# Designing a minibinder against a bacterial DUF2185 domain

A surface that mixes acidic, polar and hydrophobic side chains poses a problem: a binder must cover the greasy parts without stranding charges or hydrogen-bonding groups that water would otherwise satisfy. The site on this bacterial DUF2185 domain-containing protein was such a surface. All structures and binding effects described here were computed, not measured.

Target sequence: MKYPFSEQQNTACIVCRHFMEGKRPALFVSHDDDGWWQFLCGDDNFEEDARIISIFEAFTLDETIGKLADLPCGCCAERETKDSEWSAFRAEE

Starting minibinder, 86 residues: GAHYYELSEVPLEGVELTPENVKKVLKRKGYTAFEKRGLGVMFQKDPDDPNHPRAVVAFKSGSLKVIATEDHIEENKKLLKEAFSQ

Modelled complex:
């Protein structure tokens, strides 16, 4: 699948260490009000687990996040497993 | 090339890093605060170039970290240290 995000491939995003290292899938995604993306495993995401990589690197780790490329700013998406459909919703304030 | 981002601690001796103090100092320096679920508060200034983010994260723990590329991490740490020394 071609890179589907509107941001340049080298755009920074937030991930958890568990996702970056390939140990857990992305299960919680946030497209924040400021335009930043977060791709998180959704569990055990402590301060020391935060990492910054490019959106392209995140997409390479798990191309199924590309299904969320049209998720608007201020919205989140989650799924129970890597094989589950994404469920999108507006972020709580 | 590839951009190698770092999230690097800025140890600020003698400075109380409460959310209120951090917000006060950084807003005075032109940063805008954004809540980041699971992370804390991210402060951003001049976000026009996504390849060179100028961002600071204040974690709920009271830790303060700079987000920058390898080439700019030390410059951004210096700027942050100067902001809190004034």
């Amino acid at each position: 699948m071609k890179y589907p995000f509107s941001e340049q491939q080298n755009t920074a995003c937030i991930v958890c260490r568990h996702f970056m290292e390939g140990k857990r899938p992305a299960l919680f995604v946030s497209h924040d009000d400021d335009g930043w993306w977060q791709f998180l495993c959704g569990d055990d995401n402590f301060e020391e687990d935060a990492r910054i990589i490019s959106i392209f690197e995140a997409f390479t780790l798990d191309e199924t996040i590309g299904k969320l490329a049209d998720l608007p700013c201020g919205c989140c998406a989650e799924r129970e497993t890597k094989d589950s459909e994404w469920s999108a919703f507006r972020a709580e304030e | 090339g590839a951009h190698y981002y770092e999230l690097s601690e800025v140890p600020l001796e003698g400075v109380e890093l409460t959310p209120e103090n951090v917000k006060k100092v950084l807003k005075r320096k032109g940063y805008t605060a954004f809540e980041k679920r699971g992370l804390g508060v991210m402060f951003q200034k001049d976000p026009d170039d996504p390849n060179h983010p100028r961002a600071v994260v204040a974690f709920k723990s009271g830790s303060l970290k700079v987000i920058a590329t390898e080439d700019h991490i030390e410059e951004n740490k210096k700027l942050l240290k100067e902001a809190f020394s004034q």

Every mutation was in the binder. Each variant was made from, and compared with, the best design so far, called the reference.

## The first strand and the loops

The first variant was p.Tyr5Arg. On the binder's first strand, Tyr5 had hydrogen-bonded to the backbone of target Asn10 and rested against Ala12, Ile52, Ile53 and Ser54. The change was predicted to impair binding severely, and no reliable complex emerged. A flexible, charged side chain was probably a poor substitute for a ring on this largely hydrophobic patch.

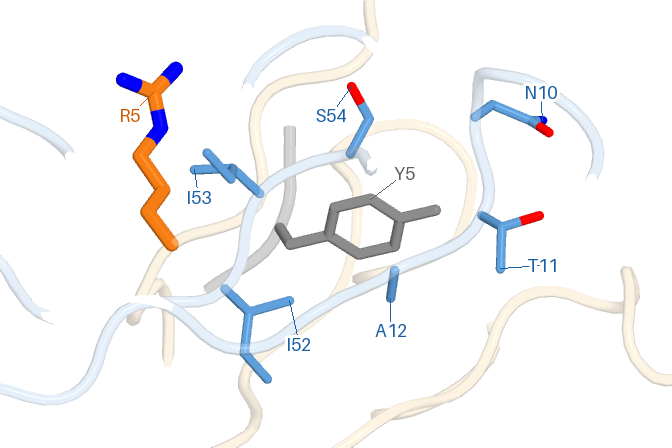
The p.Tyr5Arg site with target Asn10, Ala12, Ile52 and Ile53, showing the old side chain in gray, the new in orange and target residues in blue. These views use one predicted model apiece and draw its polar contacts as dashes; the text counts only contacts that most of the models share.

In a binder loop, p.Pro50Lys replaced a proline that lay against target Thr11. This variant was expected to be a much stronger binder and became the reference. Lys50 kept that contact, reached target Gly35 and Trp36, and hydrogen-bonded to the backbone of Asp34. Its own backbone bonded to that of target Ala12, while binder Pro53 settled against Trp36. Lysine offers both reach and the backbone NH that proline lacks, and either could have helped.

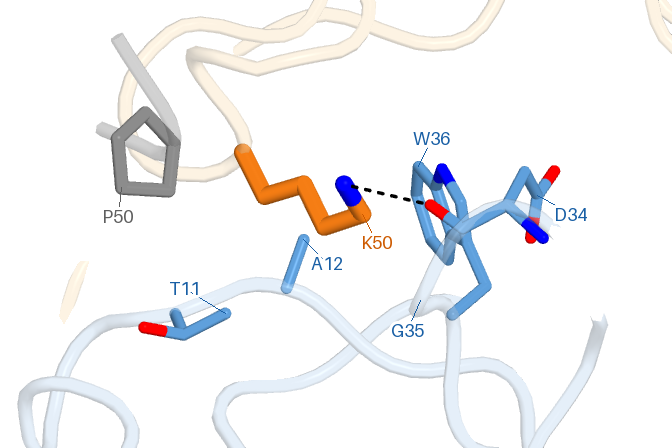
The p.Pro50Lys site with target Thr11, Ala12, Asp34, Gly35 and Trp36.

Two loop positions changed in p.Ala2Ser/p.Gly38Arg. Ala2 had touched target Glu57, and Gly38 had only grazed Asn45. The pair was predicted to improve binding and was carried forward. Ser2 made no lasting contact, whereas Arg38 lay across target Phe28, Leu40 and Phe46. Arginine's long aliphatic stem and flat tip can cover such residues, making it the likelier contributor, though it was not tested alone.

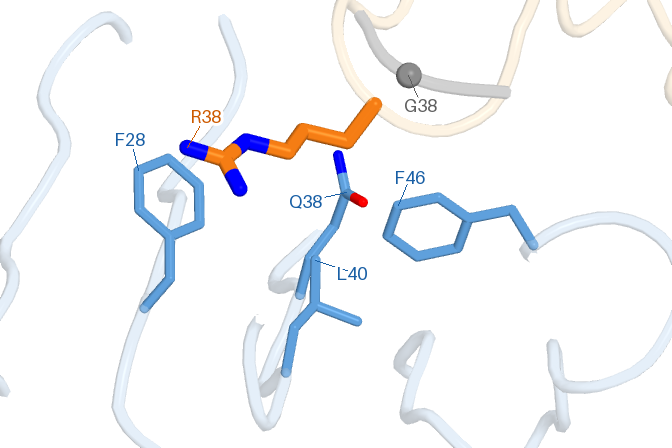
The p.Gly38Arg site with target Phe28, Leu40 and Phe46.

Next, p.Arg38Ile/p.Phe59Tyr exchanged that arginine along with a fourth-strand ring that leaned on target Glu47. The variant underperformed badly in silico. Ile38 kept target Leu40 but traded the phenylalanines for Cys16, Asn45, Asp49 and Ala50. Tyr59 still touched Glu47, yet binder Ser61, Ser63 and Lys65 lost their hydrogen bonds to it. Either mutation could have unsettled this region.

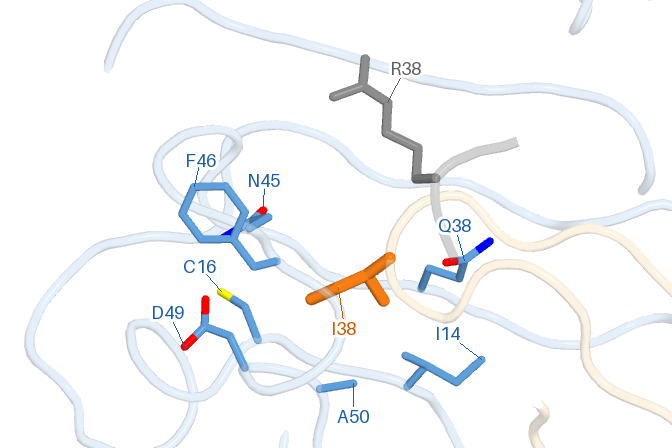
The p.Arg38Ile site with target Cys16, Asn45, Phe46, Asp49 and Ala50.

## Around the target's aspartates

The variant p.Lys36Met/p.Arg37Asn altered neighbouring residues. On the second strand, Lys36 had formed salt bridges with target Asp32 and Asp34 and touched Trp36; the loop residue Arg37 had merely brushed the target's C-terminus. Together the mutations were predicted to destabilize the complex greatly. Met36 turned to target Ile14, while Asn37 hydrogen-bonded to Ser30, Asp32 and Gln38 and touched Phe28 and Cys76. These gains apparently could not offset the missing salt bridges and binder Tyr5's reduced contact.

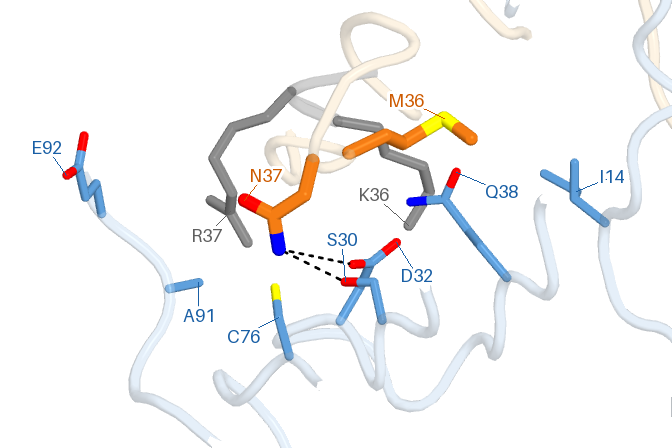
The p.Lys36Met/p.Arg37Asn sites with target Ile14, Ser30, Asp32, Gln38 and Cys76.

In p.His3Gln/p.Phe34Trp, the outgoing loop histidine had touched target Asn10, and the second-strand phenylalanine had touched Asp34. Predicted binding was essentially unchanged, and the reference stayed. Gln3 had no persistent partner, while Trp34 spread across target Asp33 and Asp34. Both positions may have been tolerant, or a loss may have cancelled a gain.

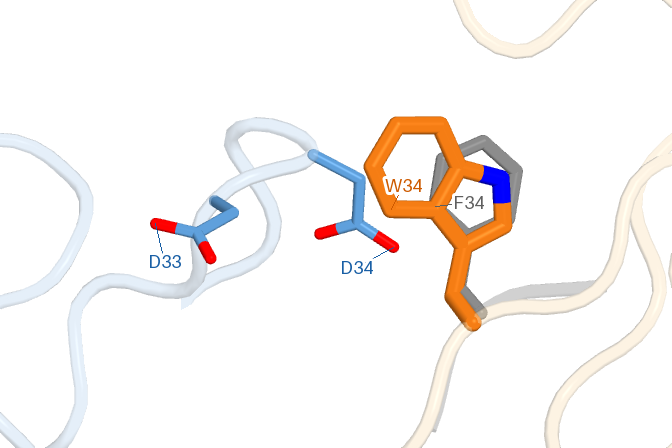
The p.Phe34Trp site with target Asp33 and Asp34.

The variant p.Arg37Asn/p.Met42Ile changed the loosely engaged arginine and a third-strand methionine that rested on target Trp36. It was expected to reduce affinity sharply. Ile42 kept the tryptophan contact and Asn37 hydrogen-bonded to target Asp32, but binder Lys36, although unmutated, lost its salt bridges and its contact with Trp36. Asn37 may have competed for Asp32, though a role for Ile42 could not be excluded.

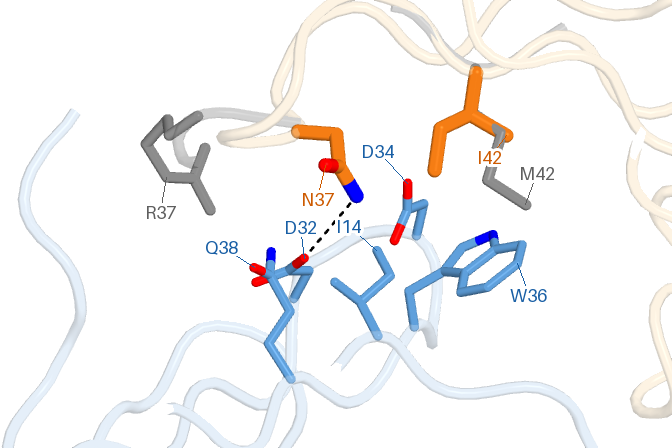
The p.Arg37Asn/p.Met42Ile sites with target Asp32, Asp34 and Trp36, with the old binder superimposed on the new pose.

## Across the binder's sheet and its adjoining loops

With p.Leu7Trp/p.Asn51Ala, a first-strand leucine touching target Ala50 was enlarged, and a loop asparagine bonded to target Gln8 and Thr11 was shortened. This combination was predicted to impair binding. Trp7 reached target Ile52 as well as Ala50, but Ala51 only skimmed Asn10 and Thr11, and binder Arg38 left Phe28. The lost hydrogen bonds plausibly outweighed the added hydrophobic contact.

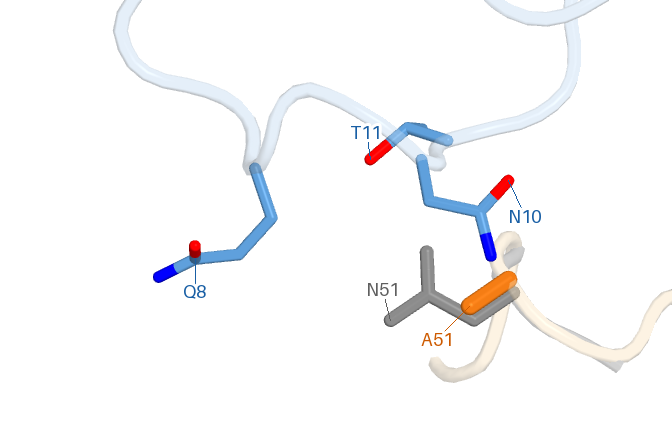
The p.Asn51Ala site with target Gln8, Asn10 and Thr11.

Then p.Lys36His/p.Ser63Thr replaced the salt-bridging lysine and a fifth-strand serine that hydrogen-bonded to target Glu47. A far weaker binder was expected. The pose shifted, leaving His36 faintly touching target Ile52 and Glu57 and Thr63 without a stable partner. Binder Lys50 also lost its hold on target Thr11 and Ala12. Histidine, shorter and mostly neutral, probably could not anchor the aspartates, although its effect was not isolated.

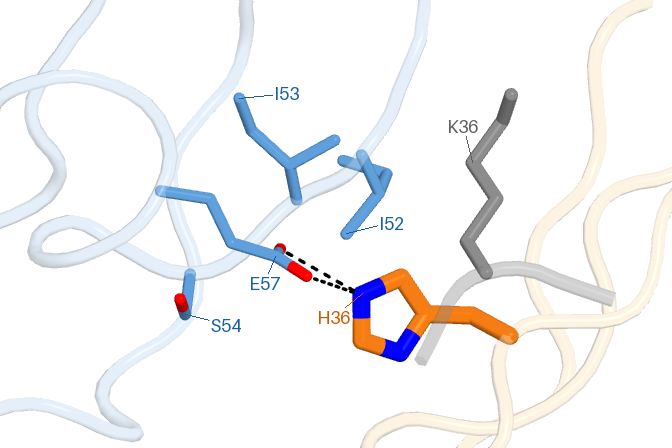
The p.Lys36His site with target Ile52 and Glu57, with the old binder superimposed on the new pose.

In p.Arg38Val/p.Gln44Leu, the arginine had covered target Phe28, Leu40 and Phe46, and the third-strand glutamine had hydrogen-bonded to Asp34 and Trp36. The variant underperformed in silico. Val38 retained Leu40 and Phe46 but not Phe28. Leu44 touched the glutamine's former partners but had no polar tip to bond with them. Shorter reach, lost hydrogen bonds or both could explain the decline.

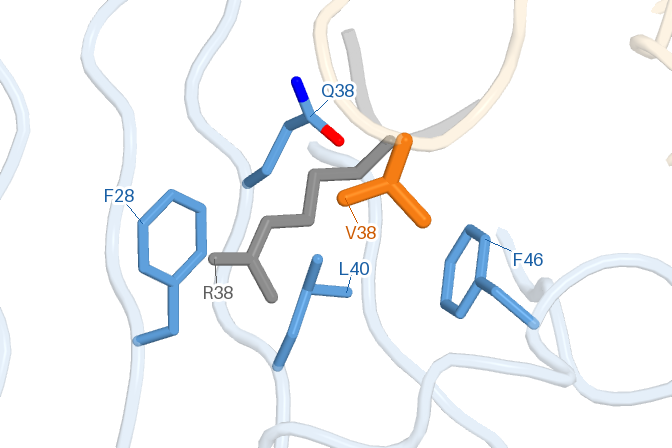
The p.Arg38Val site with target Phe28, Leu40 and Phe46.

The loop mutations p.Arg37Tyr/p.Ser61Gly removed an arginine in slight contact with the target's C-terminus and a serine bonded to target Glu47. They were predicted to destabilize the complex severely, and no dependable pose was found. Tyrosine might have crowded its loop, or glycine might have loosened the other, but no contacts were available to decide.

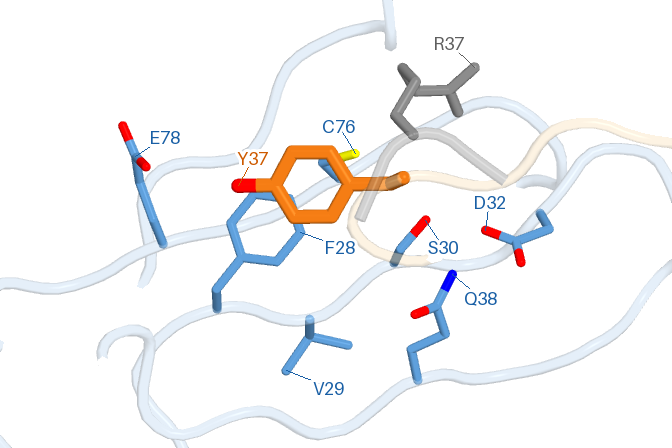
The p.Arg37Tyr site with target Phe28, Ser30, Asp32 and Cys76, with the variant superimposed on the earlier design's pose.

Two strand residues changed in p.Leu7Phe/p.Phe59Ile, where leucine had met target Ala50 and phenylalanine had met Glu47. Affinity was expected to fall steeply. Here too the binder could not be placed with confidence, so the cause remained unclear. Preserving hydrophobic character was evidently not enough, perhaps because shape mattered as well.

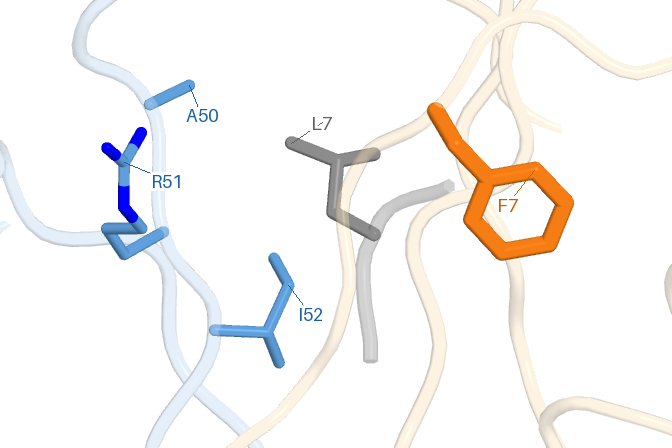
The p.Leu7Phe site with target Ala50, Arg51 and Ile52, with the variant superimposed on the earlier design's pose.

The single mutation p.Ser63Val removed a hydroxyl that hydrogen-bonded to target Glu47. It performed about as well as the reference in silico and was not adopted. Val63 simply rested against the glutamate. That hydrogen bond therefore seemed dispensable, which pointed further toward His36 as the problem in p.Lys36His/p.Ser63Thr.

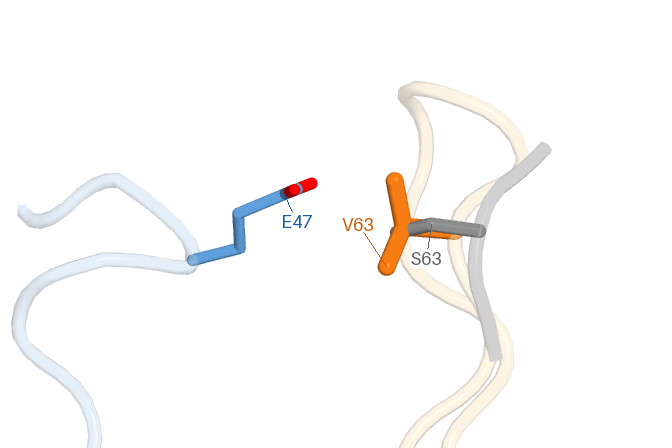
The p.Ser63Val site with target Glu47.

## The target's isoleucine patch and neighbouring polar sites

The mutation p.Tyr5Trp enlarged the ring that covered target Ala12, Ile52, Ile53 and Ser54 and bonded to the Asn10 backbone. It was predicted to impair binding. Trp5 kept the patch and also touched target Asn10 and Thr11, but the backbone hydrogen bond disappeared, as did binder Asn51's bonds to Thr11. Together with the arginine result, this suggested that the site suited a ring of tyrosine's size bearing a hydroxyl.

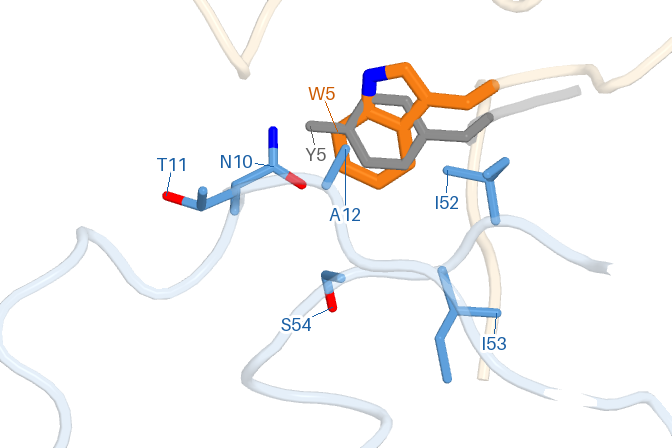
The p.Tyr5Trp site with target Asn10, Thr11, Ala12, Ile52, Ile53 and Ser54.

In p.Leu7Ile/p.Arg37Pro, the leucine had touched only target Ala50, and the arginine had hovered by the target's C-terminus. The pair was expected to enhance affinity and became the reference. Ile7 extended across target Ala50, Arg51 and Ile52. Pro37 touched target Cys76 and made a backbone hydrogen bond to Gln38, while binder Lys36 kept its salt bridges. Beta-branched isoleucine suits a strand, and proline may have stiffened the loop, but their contributions could not be separated.

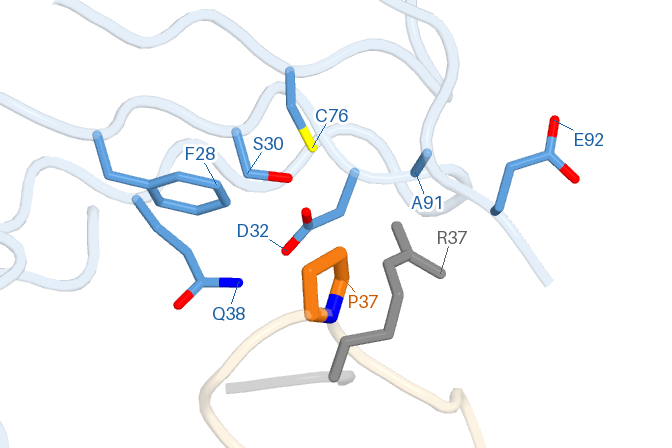
The p.Arg37Pro site with target Gln38 and Cys76.

With p.Gln44Lys, a positive charge replaced the amide that hydrogen-bonded to target Asp34 and Trp36. The complex was predicted to be much less stable. Lys44 formed a salt bridge with Asp34 and touched Trp36 without bonding to it, while binder Tyr5 lost its links to target Asn10, Ile53 and Ser54. Like leucine, lysine apparently could not reproduce the amide's hydrogen bonding, and binder Lys36 already supplied charge here.

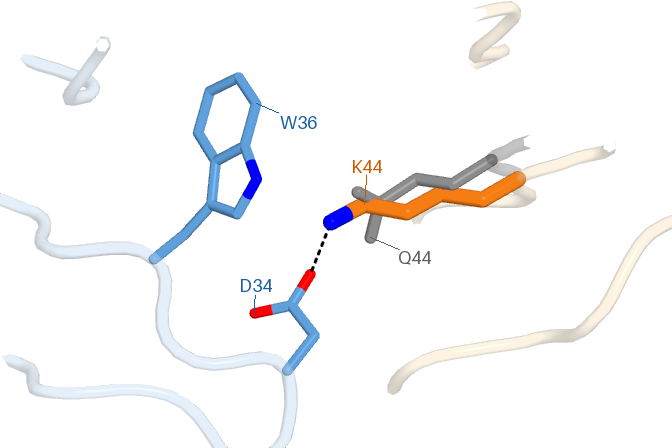
The p.Gln44Lys site with target Asp34 and Trp36.

The variant p.Ile7Ala/p.Asn51Phe changed the isoleucine spanning target Ala50 to Ile52 and the asparagine bonded to target Gln8. It was expected to be a much weaker binder. Ala7 made no sustained contact, Phe51 lay against target Gln8 and Asn10 without hydrogen bonding, and binder Tyr5 slipped off Ser54. Lost hydrophobic cover and lost polar pairing may both have contributed.

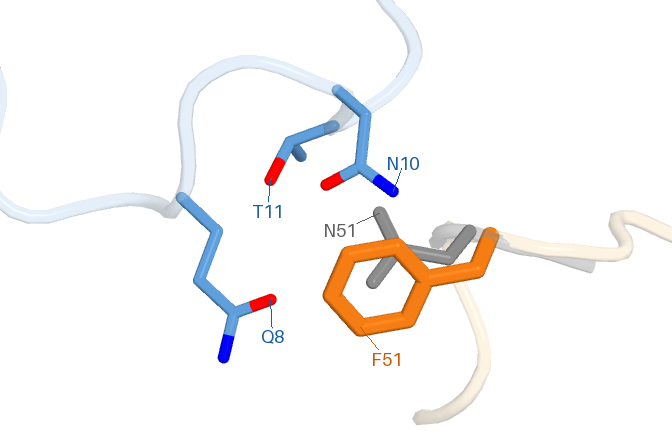
The p.Asn51Phe site with target Gln8, Asn10 and Thr11.

## What this target asks of a binder

The best design was p.Ala2Ser/p.Leu7Ile/p.Arg37Pro/p.Gly38Arg/p.Pro50Lys. It far outperformed the starting design in silico, and its interface was predicted with confidence.

Final sequence: GSHYYEISEVPLEGVELTPENVKKVLKRKGYTAFEKPRLGVMFQKDPDDKNHPRAVVAFKSGSLKVIATEDHIEENKKLLKEAFSQ

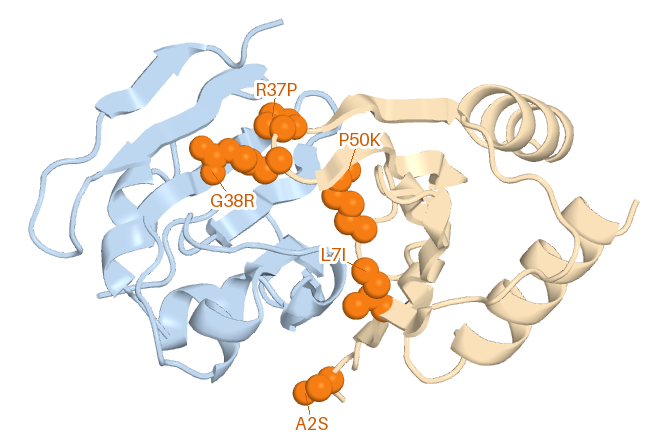
The final complex, with the target in pale blue, the binder in pale orange and side chains that differ from the start as orange spheres.

The predictions favored well-fitted cover for the target's hydrophobic surfaces. Binder Tyr5 and Ile7, joined by Ile67, covered the patch around target Ile52, and Met42 and Pro53 met target Trp36. After the compact Pro37, binder Arg38 spanned target Phe28 and Leu40 and, in the final model, formed a salt bridge with Glu78.

Around the target's aspartates, the predictions favored a precise division of roles: binder Lys36 for salt bridges, the neutral Gln44 for hydrogen bonds, and Lys50 for backbone contacts, the clearest gain from a single mutation. Elsewhere, they supported keeping binder Asn51 beside target Gln8, and Phe59 and Ser61 beside Glu47, although these were only changed in pairs. Binder positions 3, 34 and 63 appeared more forgiving.

The predictions argued against arginine or tryptophan at binder position 5, leucine or lysine at 44, and anything that disengaged Lys36. With less certainty, they disfavored aromatics or alanine at 7, asparagine or tyrosine at 37, and short branched side chains at 38. New contacts, even a salt bridge, generally did not pay when they displaced these anchors.